Recognition of a deoxynucleotide monophosphate kinase by a minibinder

A tryptophan ended the target chain, from a Rhodobacterales deoxynucleotide monophosphate kinase, just beyond a helix bearing both aliphatic and acidic side chains. A helical minibinder of 73 residues lay across this site. All complexes described here were modeled, and the binding outcomes were predicted from them rather than measured.

Target sequence: MDPKNNRPWAARCAADSKRPPRILVIGHGRHGKDTAAAMLAKATRGSFVSSSEFAAQKAVFPLVSDLYPDWKAAYADRANHRELWYHAIRAYNLRPGPTLTEQILADHDIYVGMRSRAEFERSRNLFDLVIWVDRSKVLPPEQGYSMELTVEDADWVLDNNRCLKQLEVQTVAVVLEYCW

Starting binder: SEERKRLKKELAEIKQPLSPNHEEFRKKVQAGASDKELFEVLKKFNSKERRELAKRFSVEVTYFIFDIIRDNR

Predicted starting complex, target first:
């Protein structure tokens, strides 16, 4: 993996986009993607929603609305039905219409938790920056079909193997470099 | 503002030599330059200079720098 640490800030600043940068945050489960996304959102005045909760509402619950009282119940049970969630999300994004990524980016700036190679390839050009959050010295990588992306897909790696303050320092540094 | 006072204090605490752009920024802050004037100096920073700035400032001051940039570009 070769993060792009020398991307010219002045070119982005001179172009003067008033919108926050569009950022994709990826990494293994429990490696701190939501924490990093919150710090990025603060630094950029951007916003994010949980992509998994959004997917629960849009892609999964409609398929199982006869089995759960609401999308929150389906979401709470997702660990017991990982294959259903994988295939439901994939099928949703193949529909003729906007993908979950496109829908989230219509109202938010940061997408958290993309796992599919196909979705990443389709969506990469929608993002200004791809960030991998790594906590692999503390937690093992996930197994199985749930994570198809690797650190090599990212422009920048945030090291989340130390304290929360150290993560925040790295987060503001990446914003200073890429997203001015 | 509280943020401006903190920025002044943190700039005064930097002991080692920095680039000419960093020194211009420091001088403008100490002289009470407007946010717009500060933005015009910040525009000149290259990526290395921006990285060095982040190493010296607290995250709170860094967030204030982001506000200056967003509000004046």

The binder's fourth helix placed R50 and R51 near target E177 and the terminal W180. Its fifth helix covered target V172, V175 and L176 and reached the segment from K42 to R45. Each mutant was made from, and compared with, the best design so far, called the template.

The first mutant combined H to Q at position 22, F to L at position 57 and F to L at position 66. Only F66 had steadily touched the target, at A43, V172, V175 and L176. When these replacements were introduced, the predicted complex was tighter, and the mutant became the template. L66 kept target V175 and L176, while binder E60 gained a salt bridge to target K165. Leucine may have fitted better, although its contribution was not isolated.

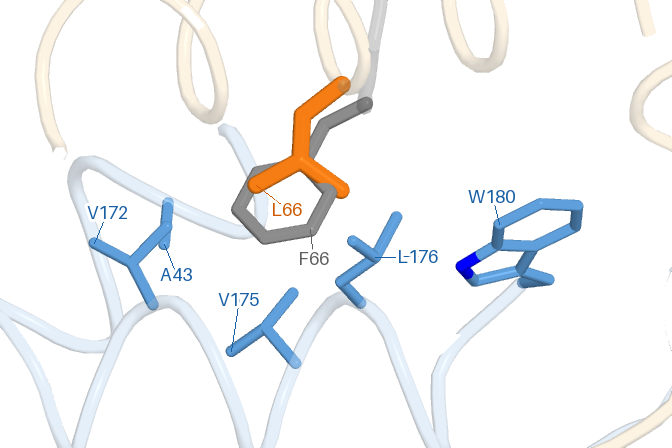
F to L at position 66, old side chain gray and new orange, with target A43, V172, V175 and L176 in blue. Only one of the repeated predictions is pictured each time, with dashes for its possible hydrogen bonds; the text goes by what most predictions agree on, which may be fewer bonds.

R to A at position 51 replaced an arginine that formed a salt bridge with target E177. The predicted effect on binding was detrimental, and the template was retained. Alanine scarcely reached E177, so the lost charge pair was the likely cause.

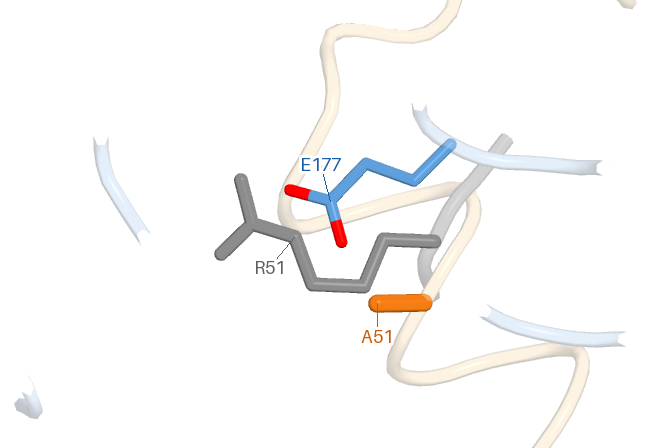
R to A at position 51, beside target E177.

S to R at position 47 replaced a serine hydrogen-bonded to target E177. With this applied, binding was predicted to be enhanced, and the replacement was kept. R47 formed a salt bridge with E177 and hydrogen bonds to target Y178 and the N5 backbone, suggesting that both charge and reach helped.

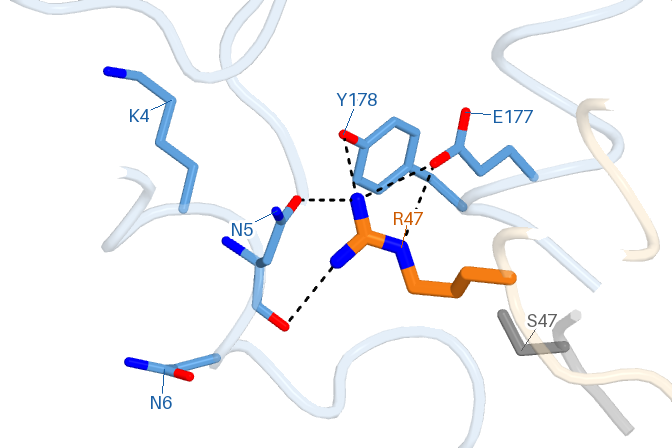
S to R at position 47, with target N5, E177 and Y178.

The next mutant carried R to L at position 47, R to Y at position 50 and R to E at position 73. On the target, R47 had engaged N5, E177 and Y178, R50 had held L176, E177 and W180, and R73 had reached C13 and W180. When these were introduced, the predicted complex was far weaker, and the template stood. The binder could not be placed reliably, perhaps because so much positive charge and hydrogen bonding had gone together.

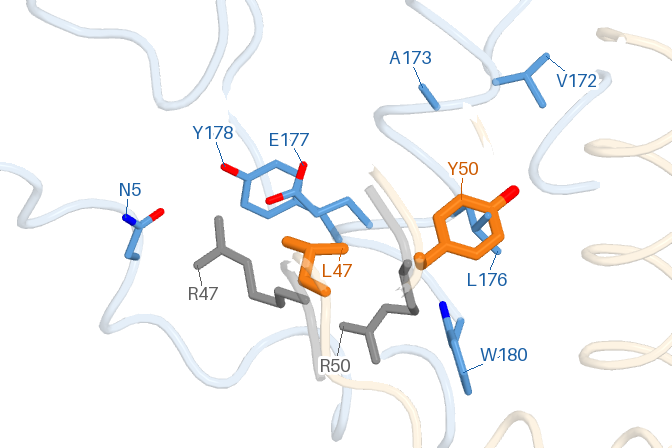
R to L at position 47 and R to Y at position 50, laid onto the template's pose near target N5, L176, E177 and W180.

I to P at position 65 altered a residue that only grazed target L176. The computed effect was strongly detrimental, and the mutant was discarded. No dependable arrangement of the complex emerged. Proline lacks the amide hydrogen that helices use, and probably distorted the fifth helix.

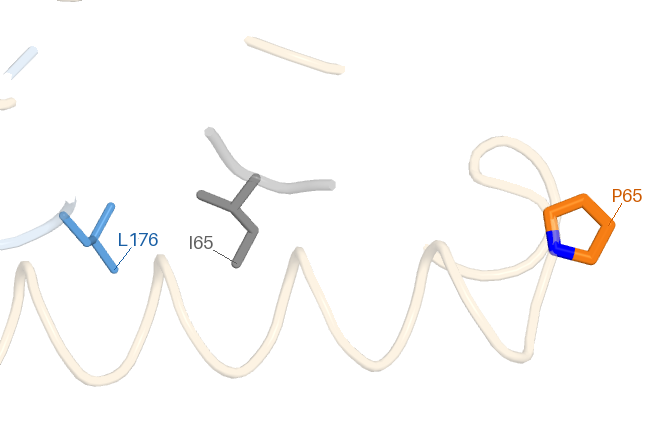
I to P at position 65, laid onto the template's pose beside target L176.

A to L at position 54, R to F at position 70 and D to L at position 71 came together. A54 had touched target A173, R70 the stretch from A43 to R45, and D71 the charge of R45. With these applied, predicted binding was reduced, and none was kept. L54 reached target L176 and W180, and F70 met P21, T44 and C179. The hydrogen bond from position 70 to the A43 backbone and the salt bridge from position 71 disappeared, and the new nonpolar contacts apparently did not compensate.

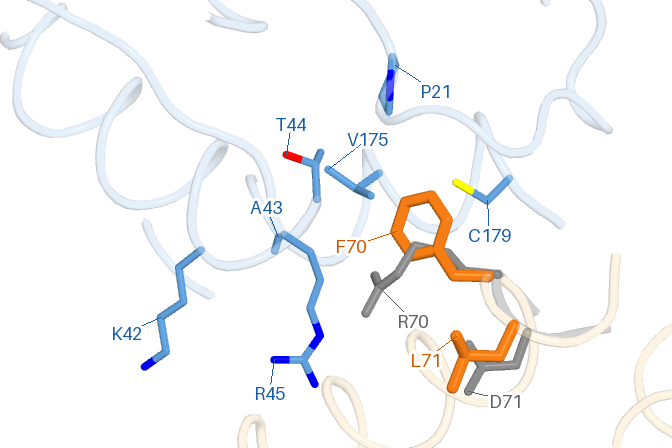
R to F at position 70 and D to L at position 71, with target P21, T44, R45 and C179.

D to Q at position 71 changed that partner of target R45 alone. When it was introduced, the modeled complex was about as tight as before, and the template stayed. Q71 made no lasting contact, implying that this salt bridge contributed little.

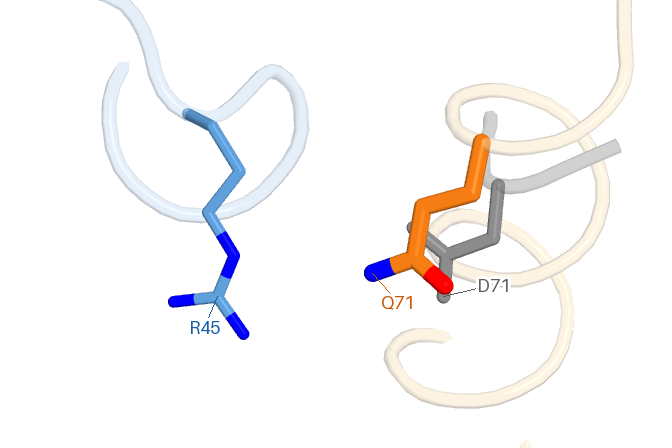
D to Q at position 71, near target R45.

R to E at position 51 reversed the charge paired with target E177. The predicted effect was severely detrimental, and the arginine stayed. E51 set one carboxylate near another, and binder R47 also lost its salt bridge to E177. Repulsion would explain why glutamate cost more than alanine had.

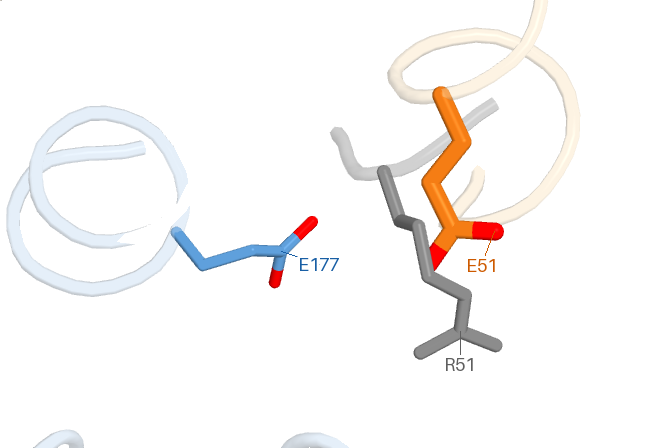
R to E at position 51, beside target E177.

K to N at position 55 accompanied R to Y at position 70. K55 had no regular partner, whereas R70 bonded to the target's A43 backbone and lay against T44 and R45. With both applied, computed binding was enhanced, giving a new template. Y70 preserved the hydrogen bond and rested on all three residues, while N55 brushed target A173. Tyrosine plausibly helped by removing a positive charge from beside R45, though it was not tested alone.

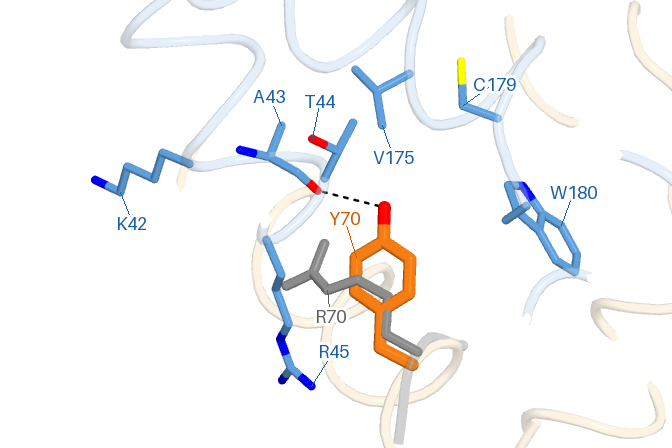
R to Y at position 70, with target A43, T44 and R45.

A to G at position 54 was paired with V to A at position 59. A54 had contacted target A173 and L176, and V59 had contacted E168, V169 and V172. When the pair was introduced, the predicted complex was tighter, and both were carried forward. G54 only skimmed the target, and A59 retained E168 and V169. Smaller side chains may have let the helices settle more comfortably, but the contacts did not explain the gain.

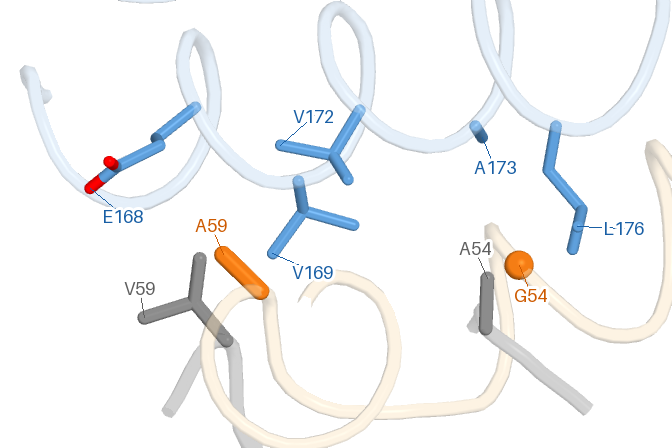
V to A at position 59 and A to G at position 54, with target E168, V169, V172, A173 and L176.

R to H at position 50 replaced a residue that lay across target L176, E177 and W180 and bonded to the E177 backbone. The effect on modeled binding was highly detrimental, and the template was unchanged. H50 bonded to W180 instead and lost E177, while binder Y70 lost packing against target A43 and T44. Histidine was probably too short to reproduce arginine's hold.

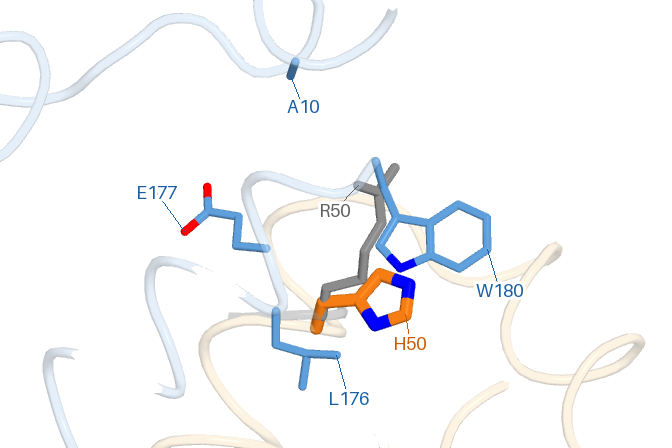
R to H at position 50, with target L176, E177 and W180.

Another mutant joined R to H at position 51, Y to E at position 63 and I to M at position 69. On the target, R51 had touched W156 and E177, Y63 had spanned K42, A43, E168 and V172, and I69 had met W180. With these applied, binding was predicted to be reduced, and the mutant was dropped. H51 and M69 kept the same neighbors, but the salt bridge from position 51 vanished. E63 paired with target K42 while giving up A43 and E168, and the new ion pair seemingly failed to offset the losses.

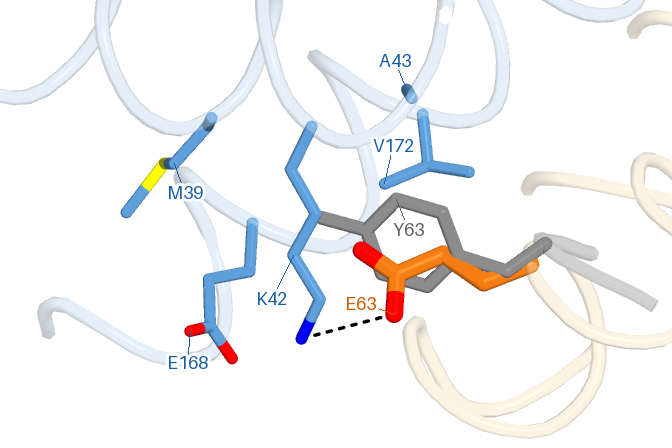
Y to E at position 63, with target K42, A43, E168 and V172.

L to K at position 66 came with I to L at position 69. L66 had sat against target A43, V175 and L176, and I69 against W180. When both were introduced, the computed complex was much weaker, and neither was kept. The binder's placement became uncertain. A lysine charge facing a nonpolar patch was the likelier cause, although the two were not separated.

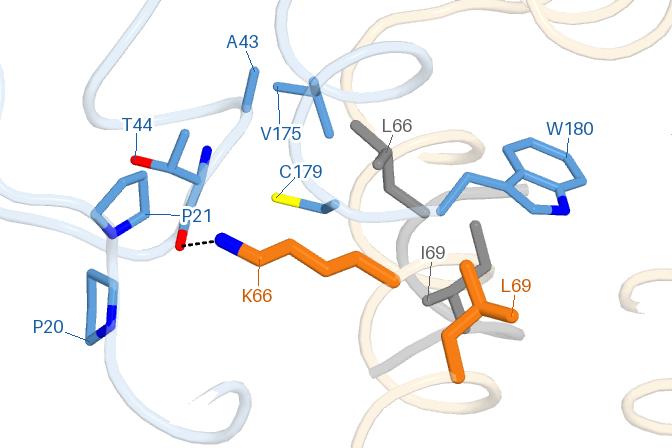
L to K at position 66 and I to L at position 69, with target A43, V175 and W180.

R to S at position 47 restored the original residue where arginine engaged target N5 and E177. The predicted effect was essentially neutral, and the template kept R47. Serine still touched E177, and binder R51 acquired a hydrogen bond to the N5 backbone. This compensation may explain why arginine's earlier advantage did not reappear.

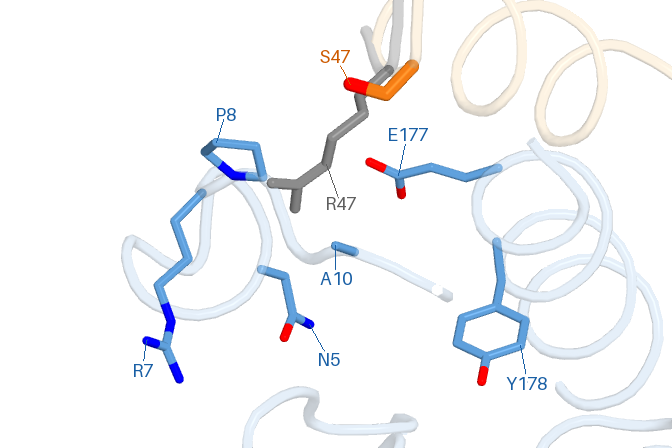
R to S at position 47, with target N5, E177 and Y178.

R to I at position 47, R to S at position 50 and S to F at position 58 followed. The arginines had together covered target N5, L176, E177 and W180, while S58 lay at the edge of V169. With these applied, expected binding was greatly reduced, and the template remained. The model settled on no clear binding mode. Loss of R50 was a reasonable suspect, given the histidine result.

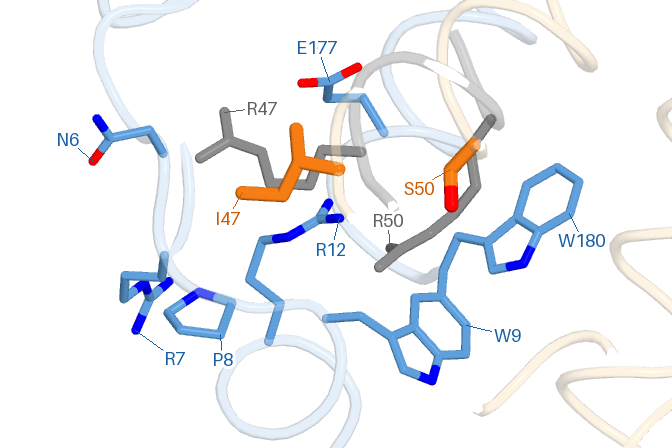
R to I at position 47 and R to S at position 50, with target N6, R7, E177 and W180.

Y to W at position 63, L to V at position 66 and Y to E at position 70 changed residues that converged on target A43 and also covered V172, V175 and R45. When they were introduced, the predicted complex was far weaker, and all were rejected. No trustworthy contacts could be assigned. A bulkier ring, a poorer helix former and the loss of an aromatic face could each have contributed.

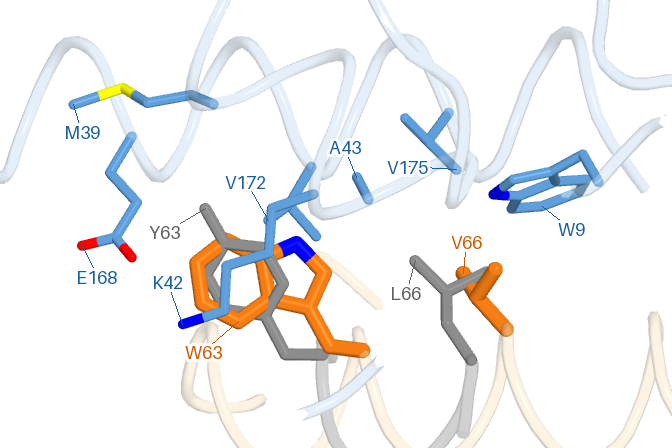
Y to W at position 63 and L to V at position 66, with target K42, A43, V172 and V175.

L to F at position 66 was combined with Y to H at position 70. L66 had touched target A43, V175 and L176, and Y70 the stretch from A43 to R45. The computed effect was strongly detrimental, and the template held. F66 added target V172, H70 kept the backbone bond but no longer packed against A43, and binder A59 lost target V169. Crowding by phenylalanine would agree with the first mutant, but histidine may have shared the cost.

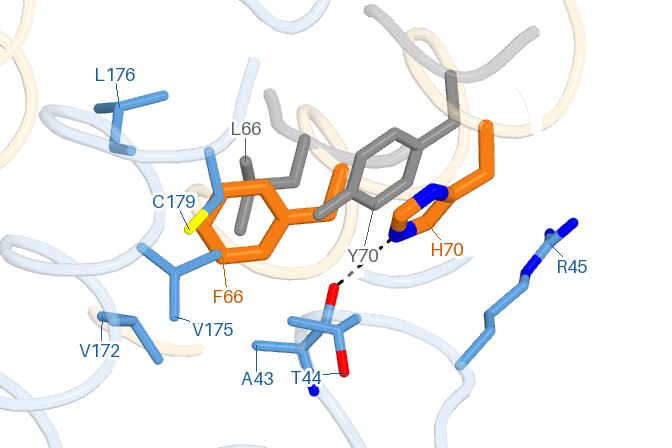
L to F at position 66 and Y to H at position 70, with target A43, R45, V172 and L176.

R to Q at position 50 was also paired with Y to H at position 70. R50 had bonded to the target backbone at E177, and Y70 at A43. With both applied, predicted binding was sharply reduced, and neither was adopted. Q50 retained target L176 and W180 but lost E177, and binder R47 lost its salt bridge there. H70 again kept its hydrogen bond with less packing. A loosened hold on E177 probably contributed.

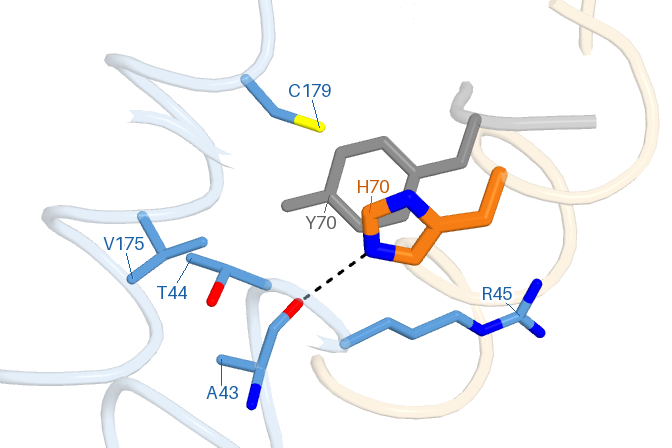
Y to H at position 70, with target A43, T44 and R45.

The best design was the template that arose from A to G at position 54 and V to A at position 59. It also carried Q22, R47, N55, L57, L66 and Y70. Its interface was modeled with confidence, and it was predicted to bind far better than the starting binder.

Final binder: SEERKRLKKELAEIKQPLSPNQEEFRKKVQAGASDKELFEVLKKFNRKERRELGNRLSAEVTYFILDIIYDNR

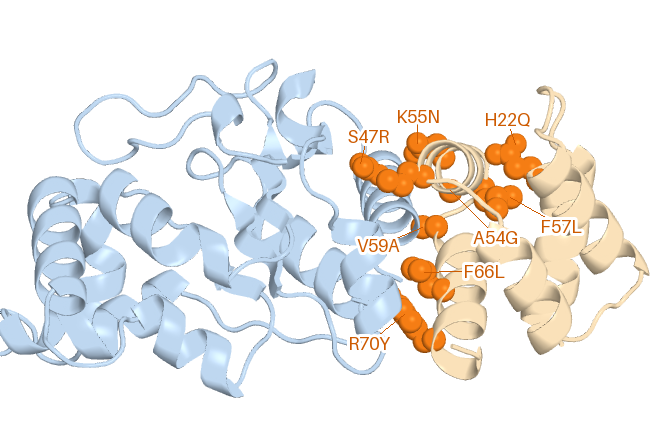
The final complex, with the target pale blue, the binder pale orange and side chains that differ from the start as orange spheres.

The predictions favored a binder that met target E177 with arginines. Binder R50 bonded to that residue's backbone while lying on target L176 and W180, and every mutant lacking it fared far worse. Binder R51 supplied a salt bridge that alanine could not replace, and an acid there was especially costly. Arginine at position 47 helped in one setting but was dispensable later, and the charge at position 71 was optional.

Along the fifth helix, the predictions favored leucine at position 66 against target A43, V175 and L176, flanked by tyrosines at positions 63 and 70 that combined packing with hydrogen bonds. They also favored small residues at positions 54 and 59, though all these preferences came from combined replacements. The features to avoid were a shortened side chain at position 50, negative charge beside target E177, proline within the fifth helix and, less certainly, charge or extra bulk at position 66.